The target was an integrase DNA-binding domain-containing protein from Alteromonadales.

Target sequence (possibly a single domain): MGLTSSQLQKLLNKIHDKPFELSDRDSLGVRVSAKGKVAWQYRFRINKKSDRVTLGYYPDITIADARLKVPLLRGSVRQIMAEN

Starting nanobody, numbered sequentially along the chain: EVQLVESGGGVVQPGGSLRLSCAASGFDINIGGMYWYRQAAGIERELIASIVLGVLIDYVDSVKGRFTISRDNSENTMYLQMNSLRAEDTGLYYCAKEPSSEEDLGDDLDDLLIVWGQGTLVTVSS

The predicted pose of the binder on its target:
């Protein structure tokens, strides 16, 4: 089950007790700040080390836009692992 | 120790070109997000270009088509090729590194860049 615009709109610009994360699919997700800033994140693992990168912010980057970036990012991680 | 060192600034005429370098040490520039900022006198630093995981590249509109970000993985160095320079491009240029996931820093991630260099000065004047 992936993220929806309705879910993200309910979280955007709202006060939360602390930052939290929600998953979409294919290692894509969001980090929601305590003040309701919604940051797109892609999670990856290189040599058993997990990490993440920020792709930008909802709603400037839509759910569809964020999902379209995933194949490129996945390819890059695979190439980094092959070269290292 | 994580360090970023900018170089390649100088004085050029309008329409000229420069290539800035950002030499990184203490981490792999291919992993995570890397950024170029600039600061003109009297204003705050502005983000002008980014590269995420070596493949996702973005520019602000004012530099699109004129500036190109690139990397040399063997030198662990990021570049900014600046063409068709204008007087308004004058300023101090910085590179910056995105924090890793192990540096989970709290509420406002936009302002939480770990390392800035001292910057390299670009002056575009006739």
């Amino acid at each position: 089950m992936g993220l929806t615009s309705s879910q993200l709109q309910k979280l955007l610009n709202k006060i939360h007790d602390k930052p939290f994360e929600l998953s979409d699919r294919d290692s894509l997700g969001v980090r929601v700040s305590a003040k309701g800033k919604v940051a797109w994140q892609y999670r990856f693992r290189i040599n058993k080390k997990s990490d993440r990168v920020t792709l930008g912010y909802y709603p400037d980057i839509t759910i569809a836009d964020a999902r379209l970036k995933v194949p490129l990012l996945r390819g890059s991680v695979r190439q980094i692992m092959a070269e290292n | 120790e994580v360090q970023l060192v900018e170089s390649g600034g100088g004085v050029v005429q309008p329409g000229g070109s420069l290539r800035l370098s950002c030499a990184a040490s203490g981490f792999d520039i291919n992993i995570g997000g890397m950024y170029w900022y600039r600061q003109a006198a009297g204003i705050e630093r502005e983000l002008i270009a980014s590269i995420v995981l070596g493949v996702l590249i973005d520019y602000v509109d004012s530099v699109k088509g004129r500036f190109t970000i690139s990397r040399d993985n063997s030198e662990n160095t990021m570049y900014l090729q600046m063409n068709s320079l204008r007087a308004e491009d004058t300023g101090l240029y910085y590179c910056a590194k995105e924090p890793s996931s192990e540096e989970d820093l709290g509420d406002d991630l936009d302002d939480l860049l770990i390392v800035w260099g001292q910057g390299t000065l670009v002056t575009v004047s006739s």

All structures and outcomes below came from computational prediction, and none was measured in an assay.

## Variant 1

Modeling suggested that, with glutamate in place of Ser100 in CDR3, the binder lost affinity for the target. The serine had grazed target Asp51 and Arg52, whereas glutamate grazed only Asp51, a poor partner for another acid. Binder Ser101 lost its backbone hydrogen bond to Asp51, and binder Glu102 gained a salt bridge to target Arg43 while approaching the like-charged Glu21.

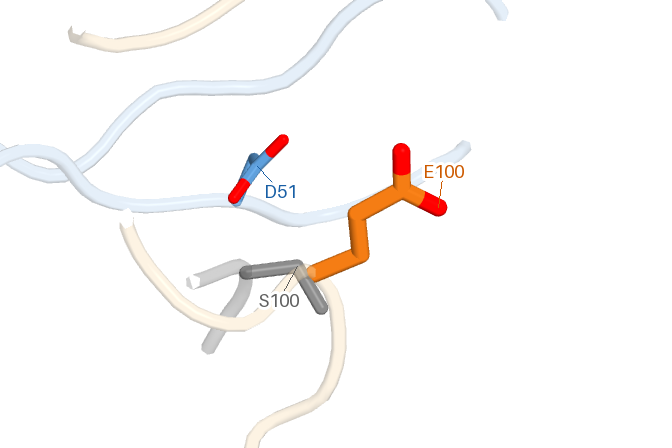
Glutamate in place of Ser100 beside target Asp51, with the old side chain gray, the new one orange and the target blue. Only one of the repeated predictions is pictured each time, with dashes for its possible hydrogen bonds; the text goes by what most predictions agree on, which may be fewer bonds.

## Variant 2

With tyrosine in place of Val55 in CDR2, binding was predicted to go down. Valine had rested against Leu72 and Ser76 on a target helix. Tyrosine kept Ser76, reached Gln79 and hydrogen-bonded to Glu83, but left Leu72, while binder Leu53 lost its backbone hydrogen bond to Ser76. The new contacts apparently did not repay these losses.

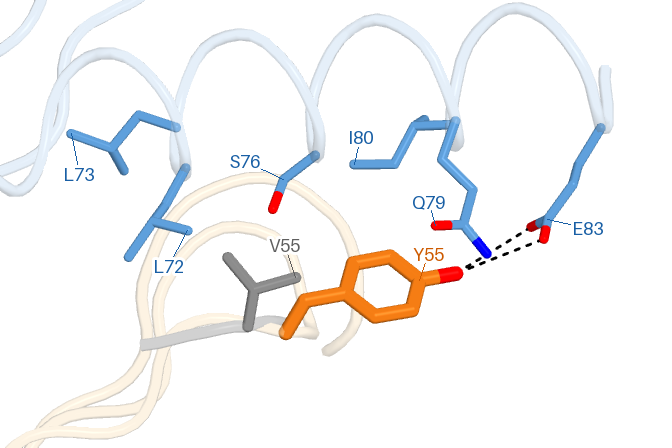
Tyrosine in place of Val55, with target Leu72, Ser76, Gln79 and Glu83.

## Variant 3

Predicted binding with tyrosine in place of Leu53, alanine in place of Gly106 and aspartate in place of Leu109 was greatly reduced. Binder Leu53 had occupied a hydrophobic patch of target Tyr42, Phe44, Val53, Leu73 and Val77; the other two positions made only glancing contacts. The variant could not be placed reliably. Crowding of the patch was plausible, but no substitution was isolated.

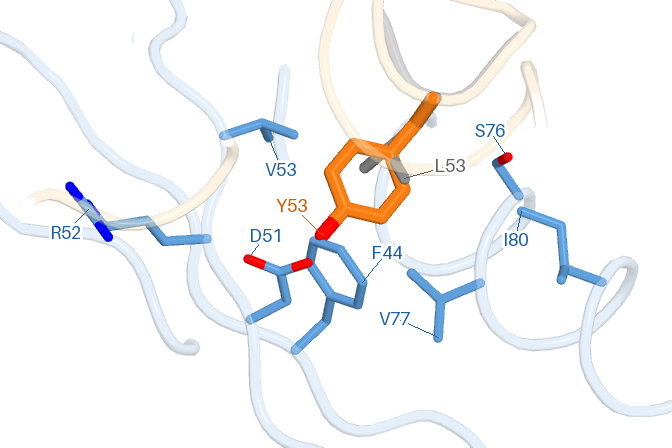
Tyrosine in place of Leu53, overlaid on the earlier pose near target Phe44, Val53 and Val77.

## Variant 4

Modeling suggested that, with histidine in place of Gly32, glutamate in place of Leu53 and tryptophan in place of Ser100, the binder lost much of its affinity. No dependable binding arrangement emerged. Burying a charge in the hydrophobic patch would be costly, although the added bulk at either other position could also have contributed.

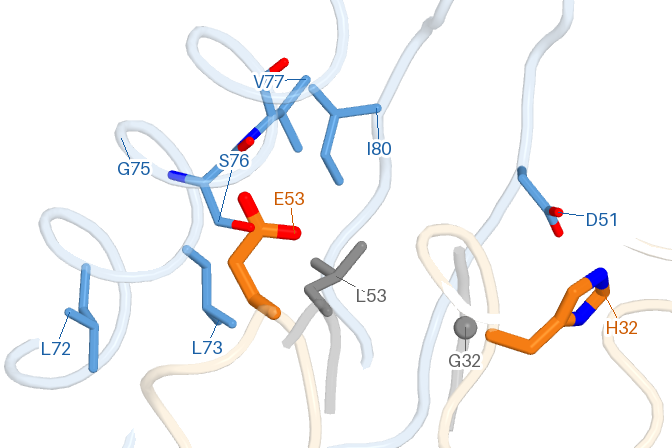
Glutamate in place of Leu53 and histidine in place of Gly32, overlaid on the earlier pose with target Asp51, Leu73, Ser76 and Val77.

## Variant 5

With alanine in place of Asp108 in CDR3, binding was predicted to stay flat. The aspartate had only brushed target Lys35, and alanine made no lasting contact, suggesting that this charge contributed little. The starting design remained the running best.

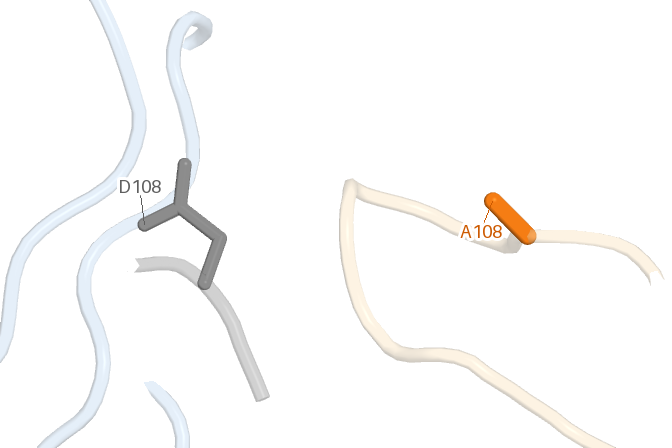
Alanine in place of Asp108, with the old binder overlaid on the new pose and no target residue close enough to draw.

## Variant 6

Predicted binding with glutamate in place of Ser101 in CDR3 was greatly improved. Glutamate preserved the serine's backbone hydrogen bond to target Asp51 and its packing against Asp51 and Arg52, and added a salt bridge to Arg43. Reaching this arginine probably outweighed repulsion from nearby target Glu21 and Asp51. Binder Glu102 also gained a salt bridge to target Lys49, while binder Asp110 lost one to target Lys37. This variant became the running best.

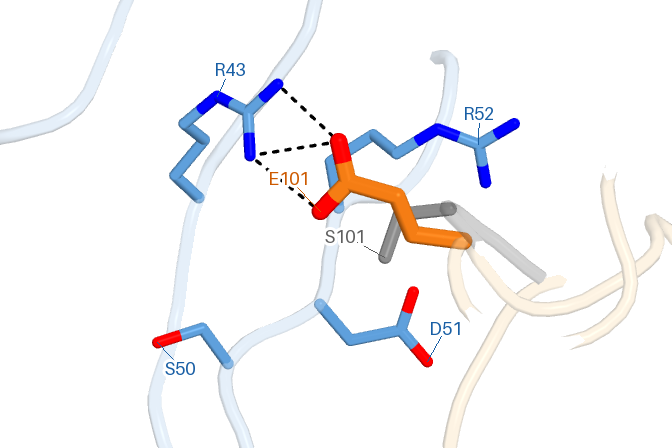
Glutamate in place of Ser101, with target Arg43, Ser50, Asp51 and Arg52.

## Variant 7

Modeling suggested that, with valine in place of Asn30, isoleucine in place of Gly32 and methionine in place of Glu102, affinity fell sharply. The two CDR1 residues had lightly touched hydrophobic target side chains, and Glu102 had paired with target Lys49. Methionine cannot form that salt bridge, but the variant's placement was too uncertain to apportion the loss.

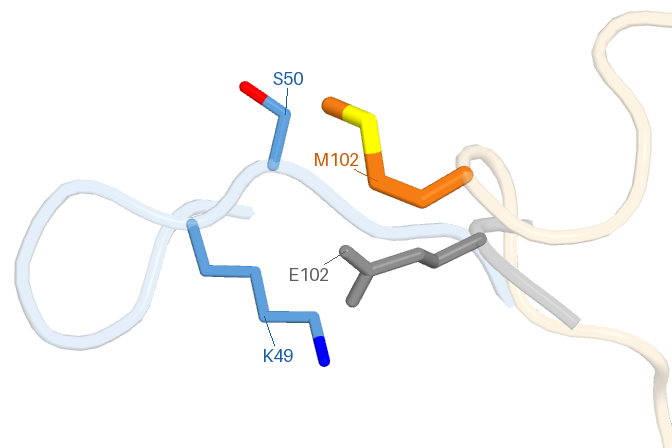
Methionine in place of Glu102, with target Lys49 and Ser50.

## Variant 8

With glycine in place of Pro99 in CDR3, binding was expected to go down. Both residues made a backbone hydrogen bond to target Arg52, so the contacts did not explain the result. Glycine may have made the loop more flexible and costlier to order.

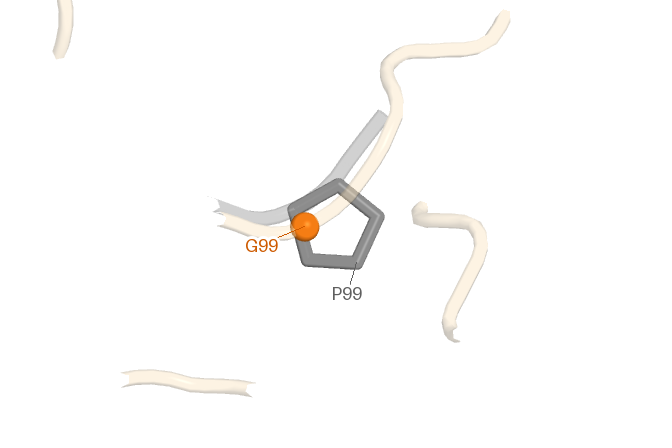
Glycine in place of Pro99, with no target residue close enough to draw.

## Variant 9

Computed binding with serine in place of Val55 was greatly reduced. Serine hydrogen-bonded to target Ser76 but gave up the packing against Leu72, and binder Leu53 lost its contact with target Tyr42 and its backbone bond to Ser76. Tyrosine had caused the same losses, suggesting that a compact hydrophobic residue here seats CDR2 against the helix.

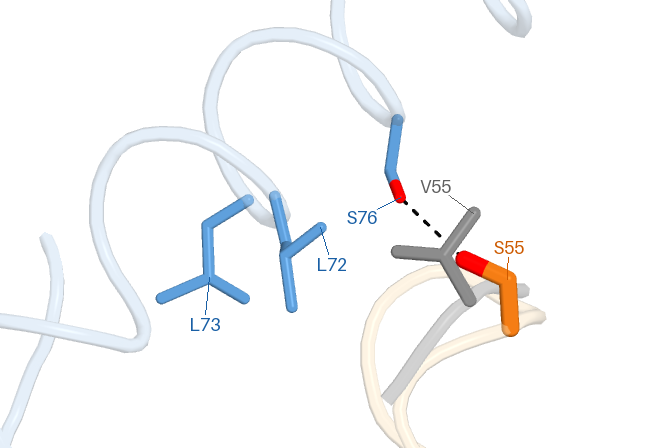
Serine in place of Val55, with target Leu72, Leu73 and Ser76.

## Variant 10

Modeling suggested that, with lysine in place of Ser100, the binder suffered a large loss of affinity. Lysine merely skimmed target Asp51, without forming a salt bridge. Binder Pro99 lost its backbone bond to target Arg52, and binder Ile31 left target Ile46, although new polar contacts formed elsewhere. Since both charges had now fared poorly here, side-chain length seemed the likelier problem.

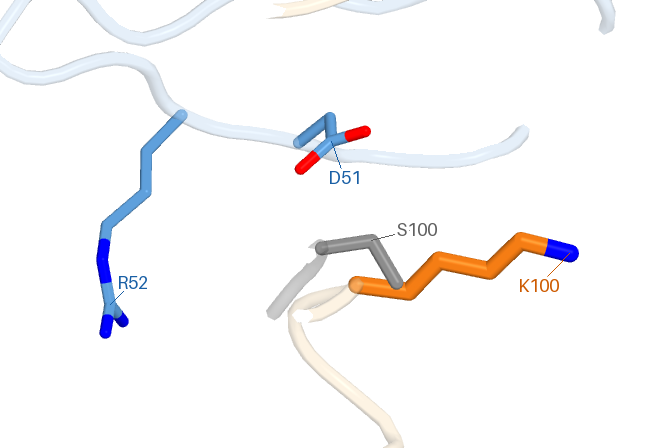
Lysine in place of Ser100, with target Asp51 and Arg52.

## Variant 11

With tryptophan in place of Glu101, binding was predicted to drop steeply. The ring lay against target Arg52, but the salt bridge to Arg43 and the backbone bond to Asp51 disappeared. Arg52 also lost its polar links to binder Pro99 and Asp104. Aromatic bulk appeared to be no substitute for a carboxylate on this charged surface.

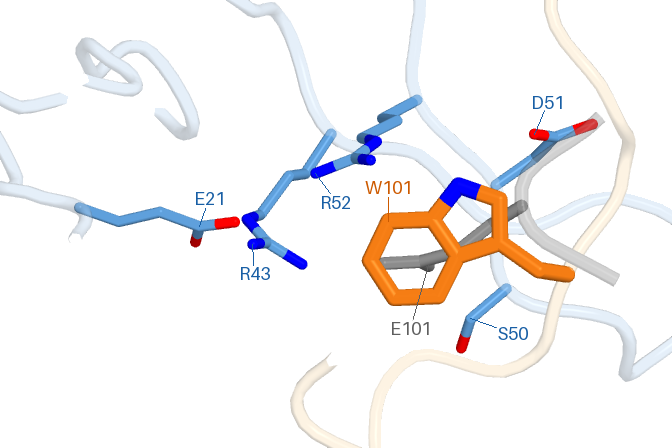
Tryptophan in place of Glu101, with target Glu21, Arg43, Asp51 and Arg52.

## Variant 12

Predicted binding with tyrosine in place of Ser100 was much weaker. Tyrosine exchanged the serine's light contacts with target Asp51 and Arg52 for packing against Lys49. The binder shifted, separating its Ile31 from target Phe44 and its Leu53 from target Tyr42 and Val53. This again suggested that a large residue here disturbs other parts of the interface.

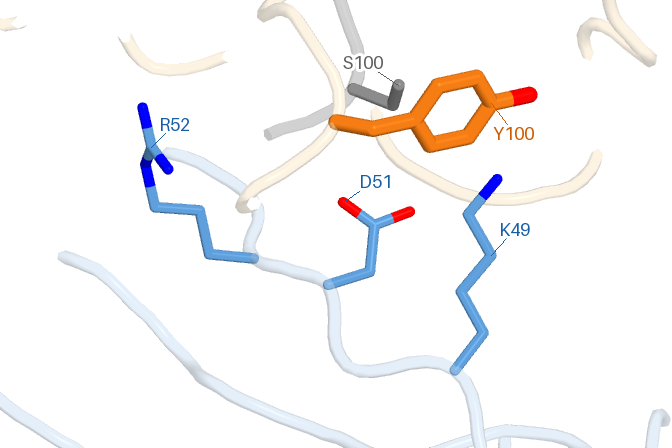
Tyrosine in place of Ser100, with target Lys49, Asp51 and Arg52.

## Variant 13

Modeling suggested that, with alanine in place of Gly33 in CDR1, the binder gained affinity. Both residues made only marginal contact with target Val53, leaving the gain unexplained by contacts; alanine may have steadied the backbone. The substitution joined Glu101 in the running best.

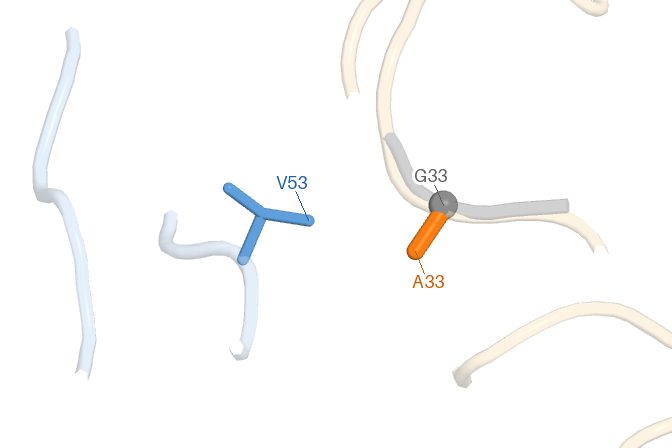
Alanine in place of Gly33, with target Val53.

## Variant 14

With tyrosine in place of Leu53, this time alone, binding was predicted to fall sharply. Leucine had contacted target Tyr42, Phe44, Val53 and Leu73. The binder adopted a different orientation, with tyrosine against target Phe44 and Ile46 and hydrogen-bonded to Asp51. The original site probably could not accommodate the rigid ring and its hydroxyl.

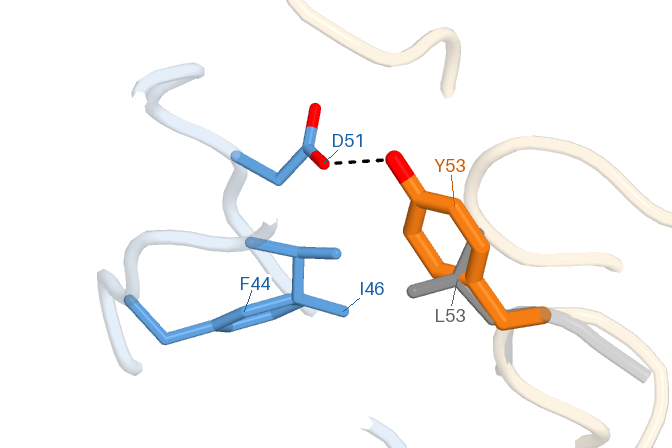
Tyrosine in place of Leu53 near target Phe44, Ile46 and Asp51, with the old binder overlaid on the new pose.

## Variant 15

Computed binding with glycine in place of Leu53 was greatly reduced. The backbone hydrogen bond to target Ser76 survived, but all the leucine's packing vanished, and binder Glu98 lost contact with target Val53. The value of this position therefore seemed to lie largely in filling the hydrophobic patch.

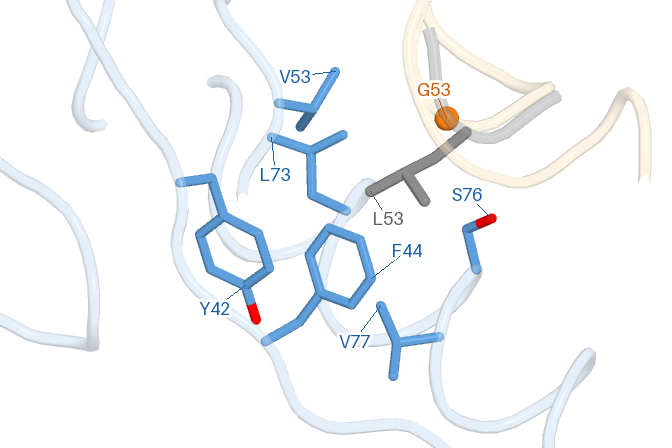
Glycine in place of Leu53, with target Tyr42, Phe44, Val53, Leu73 and Ser76.

## Variant 16

Modeling suggested that, with alanine in place of Pro99, isoleucine in place of Leu112 and proline in place of Leu113, all in CDR3, the binder gained affinity. Ala99 retained the backbone bond to target Arg52. Neither leucine had made steady contact; Ile112 now nestled against target Arg31 and Arg52, whose long side chains offer nonpolar surface, while Pro113 remained unengaged. Binder Asp110 gained hydrogen bonds to target Arg31 and Ala34, although binder Glu98 and Glu101 lost some packing. No single substitution could be credited, and all three entered the running best.

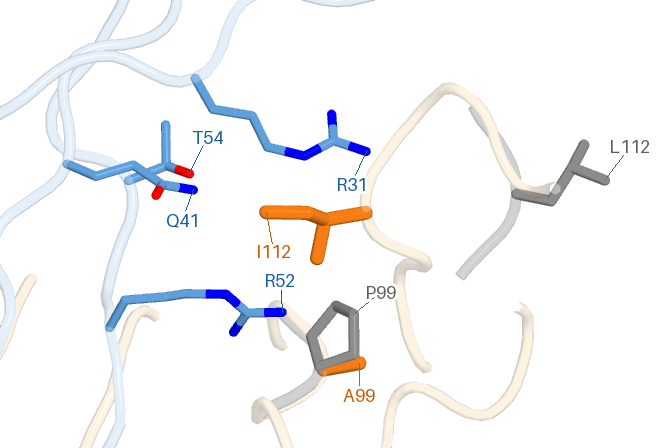
Isoleucine in place of Leu112 and alanine in place of Pro99 near target Arg31, Gln41, Arg52 and Thr54, with the old binder overlaid on the new pose.

## Variant 17

With methionine in place of Leu53, binding was expected to stay about level. Methionine lost target Tyr42 but kept Phe44, Val53, Leu73 and the backbone bond to Ser76, while binder Leu56 gained contact with target Leu72. A flexible hydrophobic residue of similar size appeared tolerable. The running best kept leucine.

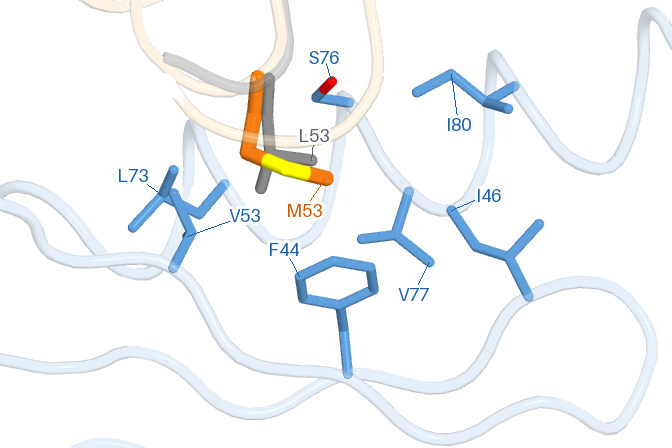
Methionine in place of Leu53, with target Phe44, Val53, Leu73 and Ser76.

## Overall design and target preferences

Variant 16 was the best overall, with predicted binding far above that of the start. It carried the substituted residues Ala33, Ala99, Glu101, Ile112 and Pro113.

Final sequence: EVQLVESGGGVVQPGGSLRLSCAASGFDINIGAMYWYRQAAGIERELIASIVLGVLIDYVDSVKGRFTISRDNSENTMYLQMNSLRAEDTGLYYCAKEASEEEDLGDDLDDIPIVWGQGTLVTVSS

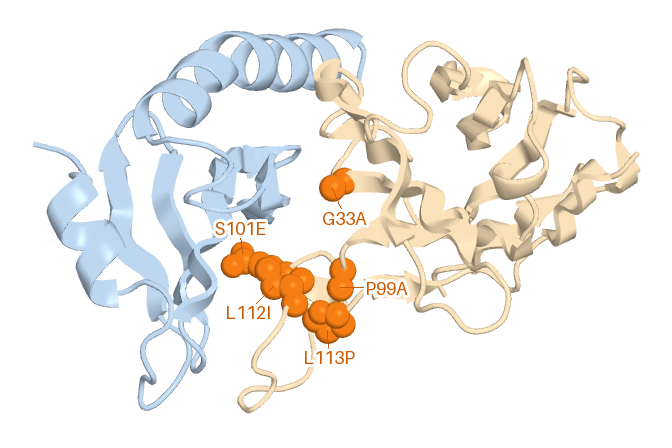
The final complex, with the target pale blue, the binder pale orange and side chains differing from the start as orange spheres.

The predictions favored a binder that covers the target's hydrophobic surface with aliphatic side chains: leucine or methionine at binder position 53 and valine at 55, supported by Ile31 and Leu56. Along the target's charged strands they favored an acidic CDR3, above all Glu101 facing target Arg43. In the final model, binder Glu102, Asp104 and Asp111 also paired with target Lys49, Arg52 and Lys37, respectively, and binder Glu98 hydrogen-bonded to target Thr54. Alanine at binder position 33 and a small serine at 100 were preferred, as were Ala99, Ile112 and Pro113 together.

The predictions disfavored tyrosine or glycine at binder position 53, tyrosine or serine at 55, glycine at 99, long or bulky residues at 100 regardless of charge, and loss of the carboxylate at 101.